# Substitutions in a minibinder against EthD

The binder covered a surface of the EthD protein from Bordetella ansorpii where strands and helices enclose a largely hydrophobic pocket with a polar rim. All structures and binding outcomes here were computed, not measured.

Target sequence: MIKHISLINRHQNESVADFRAYWLNVHSQLVKGALPGLRKYVANFPVDVSDSEPLASGRHLSCDAIVELHFDSLDALKAAIRSPDWQSEKRKASSARLMELSLNQYMIAEEVSISLDA

Starting binder, 80 residues: MSREEREFERAVEAMVQEIQRLLREGATPEEIMEAIKANMRAGNTVSLQKDAVEEAIRREPGNRELLERVWVMLALQDLV

A model of the two together, with the target as the first chain:
């Protein structure tokens, strides 16, 4: 299993609530309809644990969300990014509406599940 | 041709020329990608950047492999 993991940031002056709503209600539908070979799509939002808790001050990632896109293989990912539907103006405009694209950081990772079975 | 179309085409041409300048200076794919990010911060769309990279590939066949890497980097930047 290969995944694209990205750290993304909302636009300046946008609320977290509006960022989250646009993603979950609008952008995600475009992704689901336009990205072939996508096996799993995950949005990870920071959980605020800041009530005097030292762990909140220890959060070192400066991003508004971490996104995971799962594919069967690197070849599946390479094909997905060249898909005509993924390269549509509508999808690209939605991505630009969602986040400050110039701030995105990413990795392509191999997922290895470690069994918790005895 | 609309005013918006002329402005878009001029902006694509400007970015192509910037890419070509960077190539003449021996820029890495990463350095070209940083220029692309700066252009997006200036308000230019990801569509403009993709058009510029594709046009640079057409103009610079000797740099095709390098510019194809930039195209993939840009596509991965936009994959969310």
């Amino acid at each position: 299993m290969i995944k694209h993991i990205s750290l993304i940031n909302r636009h300046q002056n946008e609320s977290v609530a509006d960022f989250r709503a646009y993603w979950l209600n609008v952008h995600s539908q475009l992704v689901k309809g336009a990205l072939p070979g996508l096996r799993k799509y995950v949005a990870n939002f920071p959980v605020d644990v800041s009530d005097s808790e030292p762990l909140a001050s220890g959060r070192h990632l400066s991003c508004d969300a971490i996104v995971e896109l799962h594919f069967d293989s690197l070849d599946a990912l390479k094909a997905a990014i060249r898909s005509p539907d993924w390269q549509s103006e509508k999808r690209k405009a939605s991505s630009a509406r969602l986040m400050e694209l110039s701030l995105n950081q990413y990795m392509i990772a191999e997922e290895v599940s470690i069994s918790l079975d005895a | 041709m609309s005013r918006e179309e002329r402005e878009f085409e001029r902006a694509v041409e400007a970015m192509v020329q910037e890419i070509q300048r960077l190539l003449r200076e021996g820029a890495t794919p990463e350095e070209i990608m940083e220029a692309i990010k700066a252009n997006m911060r200036a308000g230019n769309t990801v569509s403009l950047q993709k058009d510029a990279v594709e046009e640079a590939i057409r103009r610079e066949p000797g740099n095709r492999e390098l510019l194809e890497r930039v195209w993939v980097m840009l596509a991965l930047q936009d994959l969310v």

Each design was made from the best one so far, the parent sequence, and replaced it only if predicted to bind better.

## Design 1

Binder E68, in helix 4, formed a salt bridge with target R82 and was changed to L. Predicted affinity for the variant went down. L68 made no lasting target contact, and losing the charge pair probably explained the decline.

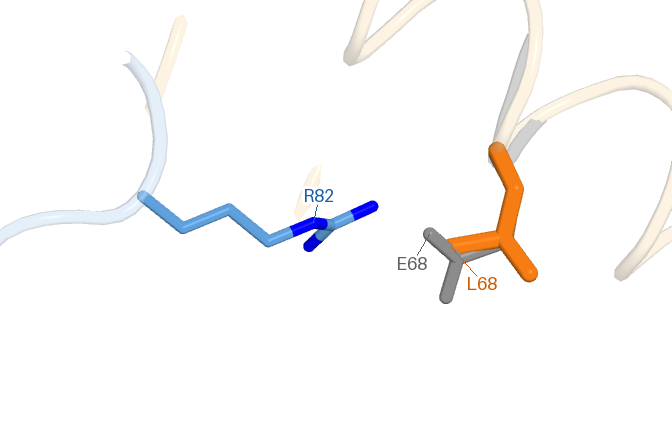
E to L at position 68 near target R82, with the old side chain gray, the new one orange and target residues blue. In every panel, a dashed line is a polar contact in that particular model; a bond that most other predictions lack is treated as absent in the text.

## Design 2

The substitution K to N at position 37 altered a helix 2 residue resting against target S102. Versus the parent sequence, the variant was predicted to be about as good a binder. N37 kept that contact, suggesting that a positive charge was not essential here.

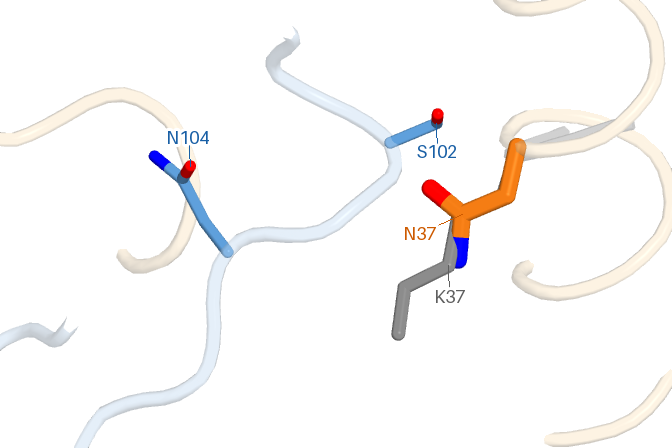
K to N at position 37, with target S102 and N104.

## Design 3

Binder W71, in helix 4, lay against target I81 and R82 and was changed to Y. Predicted binding suffered. Y71 only grazed target R82 and Q87, so the smaller ring probably could not cover the same surface.

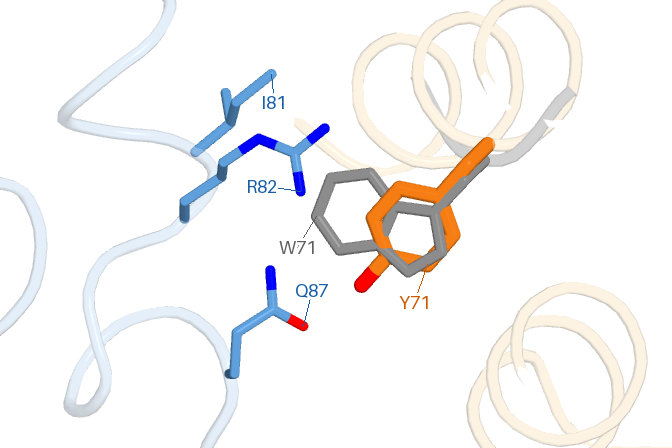
W to Y at position 71, with target I81, R82 and Q87.

## Design 4

The substitution M to V at position 73 affected a helix 4 residue that only brushed target Y106. All told, the variant was predicted to bind much more weakly. V73 gained a backbone hydrogen bond to Y106, but binder M40 and R41 lost contact with target S102. Valine's branching suits helices poorly and may have disturbed the fit.

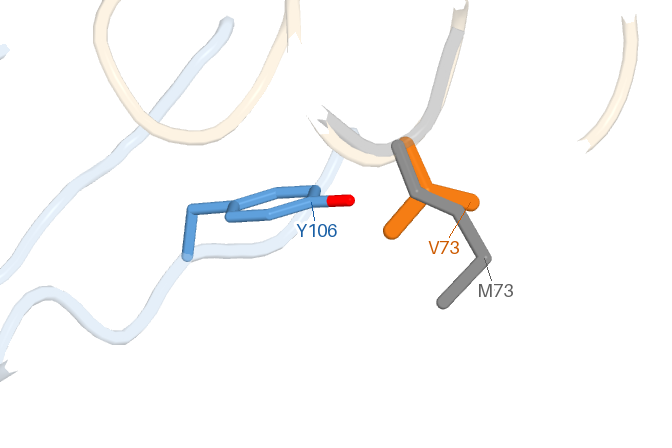
M to V at position 73, with target Y106.

## Design 5

This design combined S to K at position 47 with Q to S at position 77. Binder S47, in helix 3, had hydrogen-bonded to target E89 and K92, and binder Q77, in helix 4, to the backbone of target L101 and N104. Together the substitutions produced a large loss in predicted binding. K47 formed a salt bridge with E89, while S77 kept only its own backbone's bond to N104. Serine was probably too short to replace glutamine, although either substitution could have caused the loss.

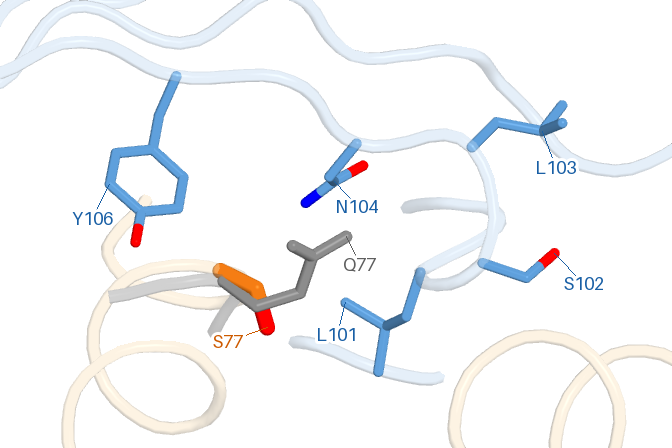
Q to S at position 77, with target L101 to N104 and Y106.

## Design 6

R to I at position 41 was paired with V to M at position 46. Binder R41, in helix 2, had touched target S102, and binder V46, in helix 3, target K92 and L101. Predicted affinity fell sharply. I41 had no stable contact, M46 retained only L101, and binder M40 lost S102. Packing along this rim apparently loosened, though the two effects were not separated.

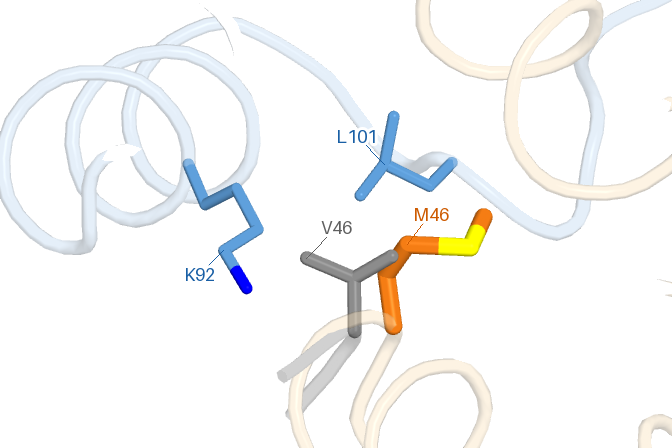
V to M at position 46, with target K92 and L101.

## Design 7

S to D at position 47 and Q to E at position 77 replaced the binder side chains bonded to target E89 and K92 and to the target backbone at L101 and N104. Versus the parent sequence, the variant was predicted to be a far weaker binder. D47 placed a negative charge beside E89. E77 touched target Y106 but, lacking an amide, could not donate hydrogen bonds to backbone carbonyls. Both changes plausibly contributed.

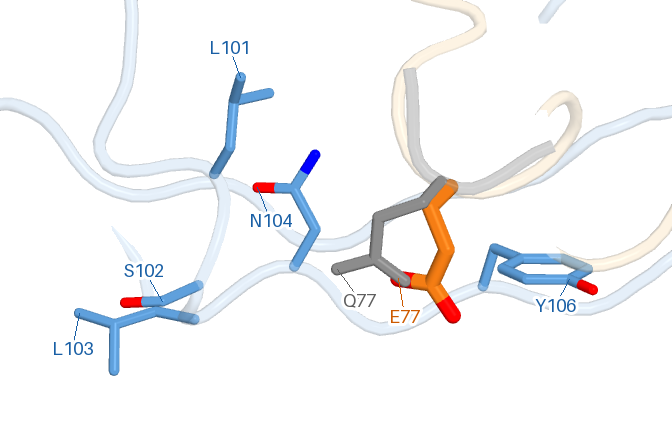
Q to E at position 77, with target L101 to N104 and Y106.

## Design 8

Binder M73, at the fringe of target Y106, was changed to Y. Modelled binding was poorer. Y73 made equally little contact, leaving the result unexplained by the interface. Methionine may have mattered to the binder's own structure.

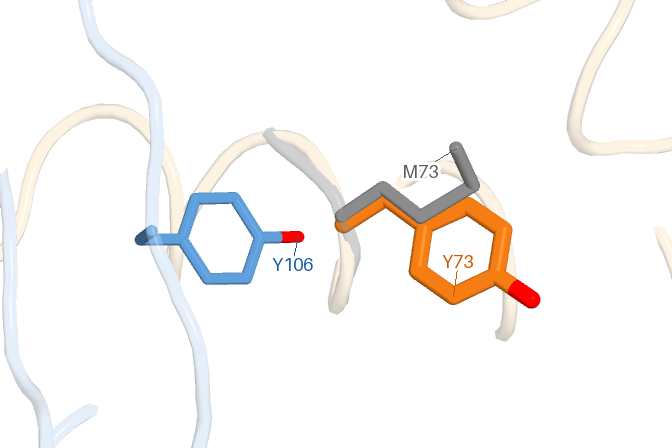
M to Y at position 73, with target Y106.

## Design 9

S to N at position 47 replaced the binder hydroxyl bonded to target E89 and K92. Overall, the variant was expected to bind more weakly. N47 kept both bonds and added packing against K92, so the contacts did not account for the decline. Asparagine may have fitted the helix less well.

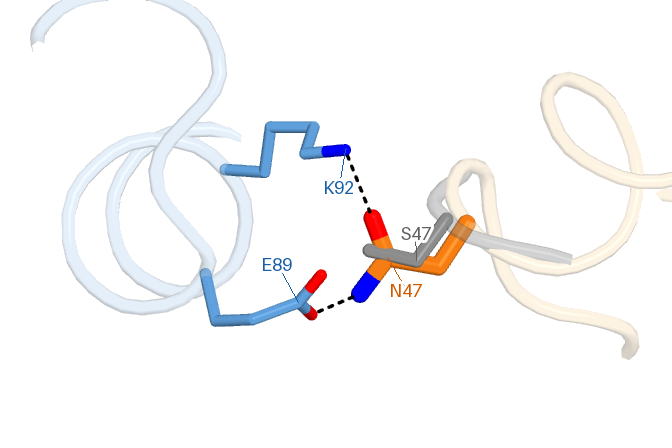
S to N at position 47, with target E89 and K92.

## Design 10

Binder R41, which rested on target S102, was changed to W. Introduced into the parent sequence, this produced a large loss in predicted binding. The variant could not be placed reliably on the target, so its contacts were unknown. The rigid ring may have been too bulky for the site.

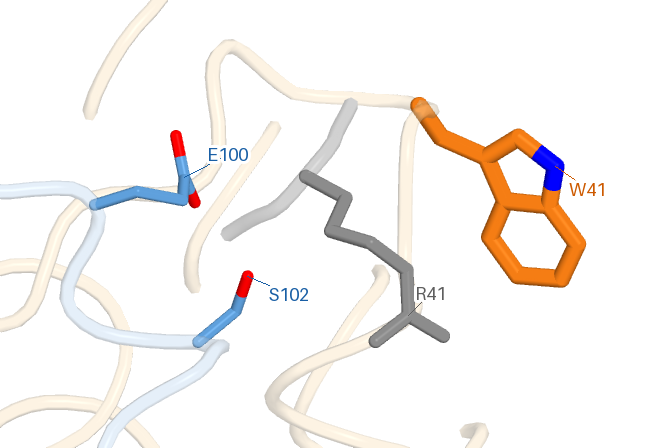
R to W at position 41, laid onto the parent's pose, with target E100 and S102.

## Design 11

This design combined D to E at position 78 with L to F at position 79. Binder D78, ending helix 4, had made a salt bridge and a backbone hydrogen bond with target R91. Binder L79, in the tail, had sat among target H4, L35, L69, I81 and W86. Predicted affinity dropped steeply. E78 paired with target R91 and K92 but lost the backbone bond, while F79 additionally reached target F71 and L77. The larger residues may have crowded the pocket despite these extra contacts.

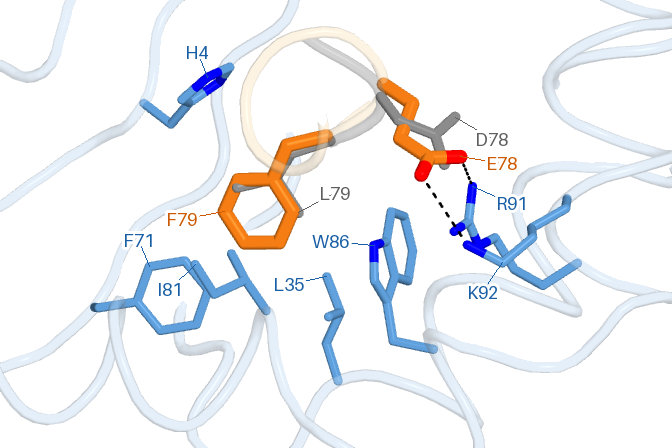
L to F at position 79 and D to E at position 78, with target H4, L35, F71, I81, W86, R91 and K92.

## Design 12

R to A at position 41 was paired with Q to N at position 77. Binder R41 had touched target S102, and binder Q77 had bonded to the target backbone at L101 and N104. Versus the parent sequence, the variant was predicted to be the stronger binder, and both substitutions were carried forward. A41 only skimmed target E100 and S102. N77 kept the L101 bond and its own backbone's bond to N104, while binder K37 gained a bond to the N104 backbone. The smaller side chains may have let this edge settle better, though their shares were unresolved.

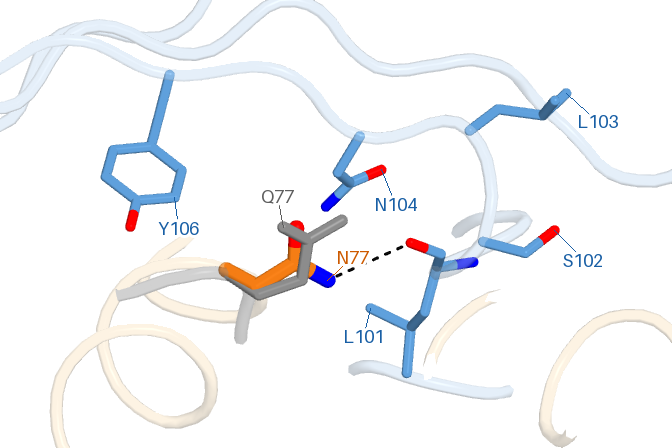
Q to N at position 77, with target L101 to N104 and Y106.

## Design 13

Binder L76, in helix 4, contacted target H4, I81, Y106 and I108 and was changed to I. Predicted binding suffered. I76 kept a backbone hydrogen bond to H4 but no longer packed against H4 or I108, suggesting that leucine's shape suited the site better.

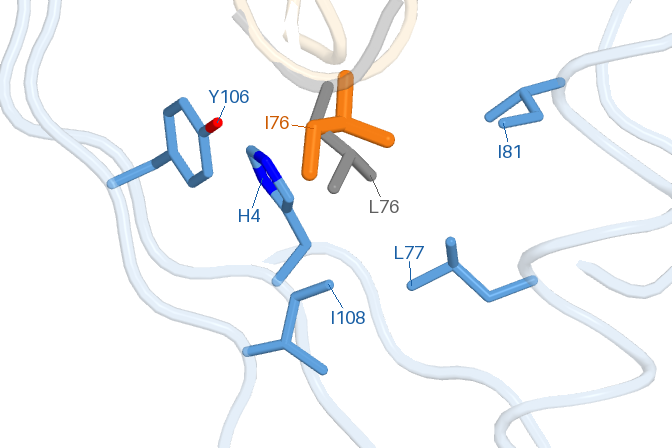
L to I at position 76, with target H4, L77, I81, Y106 and I108.

## Design 14

L to F at position 76 and D to N at position 78 altered the binder leucine lying between target I81 and Y106 and the aspartate paired with target R91. All told, the variant was predicted to bind far more weakly. F76 kept leucine's contacts and added target L77, while N78 lost the salt bridge. Crowding, the missing charge or both could have been responsible.

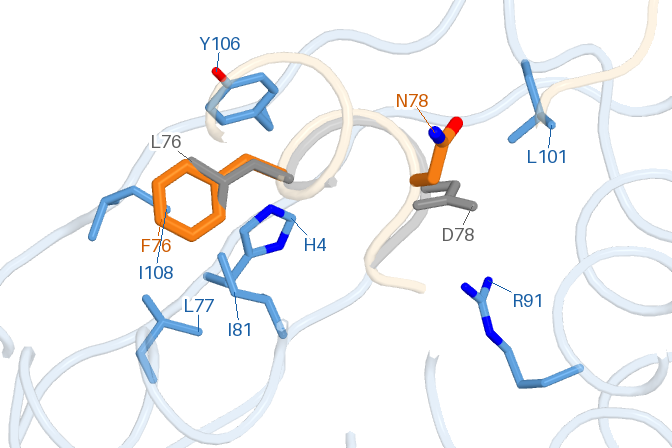
L to F at position 76 and D to N at position 78, with target H4, L77, I81, R91, L101, Y106 and I108.

## Design 15

Binder K37, now touching target S102 and bonded to the target N104 backbone, was changed to T. The substitution produced a loss in predicted binding. T37 held no contact, and binder M40 and V46 both lost target L101. The short, branched side chain probably could not reach the rim.

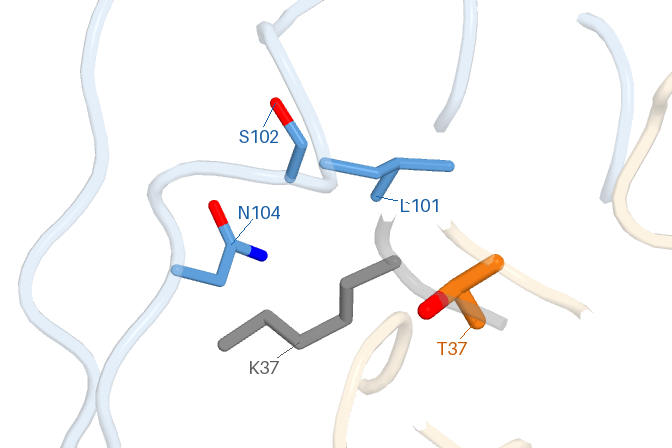
K to T at position 37, with target L101, S102 and N104.

## Design 16

K to Y at position 50 replaced a helix 3 residue that hydrogen-bonded to target Q87 but lay near the like charge of target K92. Predicted affinity went up, and this design became the parent sequence. Y50 packed against both residues, and binder D78 gained a hydrogen bond to target S95. Relief of repulsion and the ring's broad surface probably outweighed the lost Q87 bond.

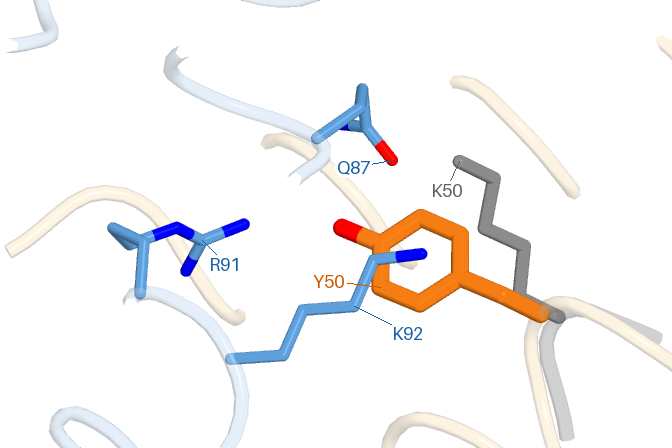
K to Y at position 50, with target Q87, R91 and K92.

## Design 17

This design combined K to S at position 37 with M to D at position 73. Binder K37 had engaged target S102 and N104, while binder M73 had only brushed target Y106. Versus the parent sequence, the variant was predicted to be the weaker binder. D73 hydrogen-bonded to Y106, but S37 scarcely reached S102 and lost N104. Both positions had shown sensitivity on their own, so either could have been the cause.

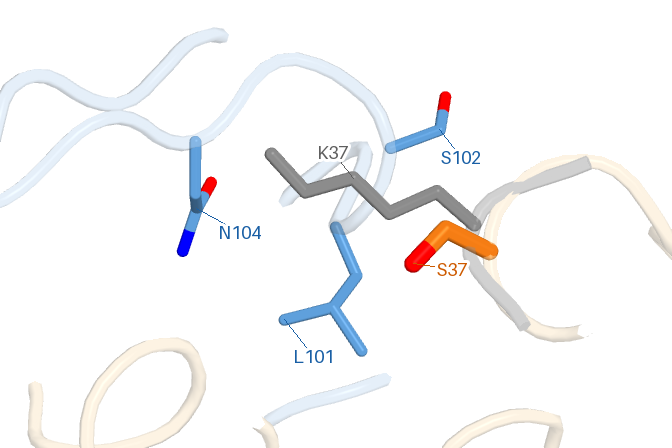
K to S at position 37, with target L101, S102 and N104.

## Design 18

Binder L79, enclosed by target H4, L35, L69, I81 and W86, was changed to H. Modelled binding declined. H79 kept those neighbours, reached target F71 and added a hydrogen bond to H4. That bond probably did not repay the cost of burying a polar ring in a hydrophobic pocket.

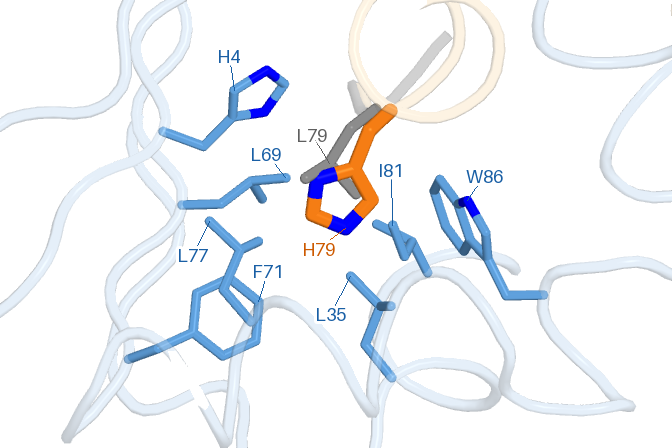
L to H at position 79, with target H4, L35, L69, F71, L77, I81 and W86.

## Design 19

N to Q at position 77 restored the starting residue where binder N77 had bonded to target L101 and N104 and touched target Y106. Overall, the variant was predicted to bind about as well, and N77 was retained. Q77 regained its side-chain bond to the N104 backbone, while binder K37 lost its own. Either amide appeared adequate, suggesting that A41 supplied much of the gain in design 12.

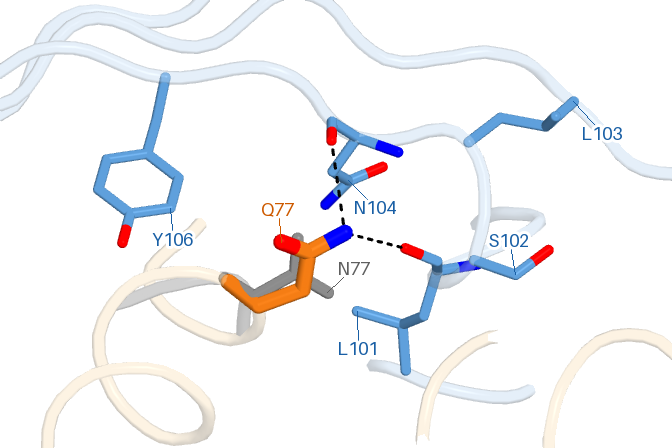
N to Q at position 77, with target L101 to N104 and Y106.

## The best design

Design 16 was best overall, carrying R to A at position 41, K to Y at position 50 and Q to N at position 77. It was predicted to bind far better than the starting binder, with a confidently modelled interface.

Final sequence: MSREEREFERAVEAMVQEIQRLLREGATPEEIMEAIKANMAAGNTVSLQYDAVEEAIRREPGNRELLERVWVMLALNDLV

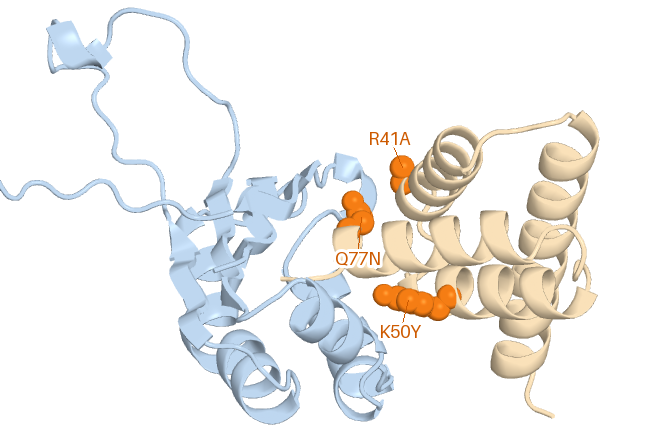
The final complex, with the target pale blue, the binder pale orange and side chains that differ from the start as orange spheres.

## What the predictions favored

The end of helix 4 and the tail carried the core of the interface. The predictions favored leucine at binder positions 76 and 79, an acid at 78 facing target R91, and either amide at 77 for the target backbone around L101. Binder W71 covered target I81 and R82 better than tyrosine did. Binder V80, never varied, lay against target I8, V67 and M99.

Around the rim, they favored a small residue at binder position 41, serine at 47 beside target E89, and tyrosine over lysine at 50 near target K92. Lysine suited position 37, with asparagine tolerated in the starting binder. Binder M40 and V46 supplied packing against target L101. Binder M73 was best retained despite its minimal contact, as was E68, although its salt bridge appeared only in some models.

Designs fared worse in the predictions with rings at binder positions 76 or 79, bulky hydrophobic residues at 41, charges at 47 or short side chains at 37, although several of these were tested only in pairs. Added contacts alone were a poor guide to predicted binding.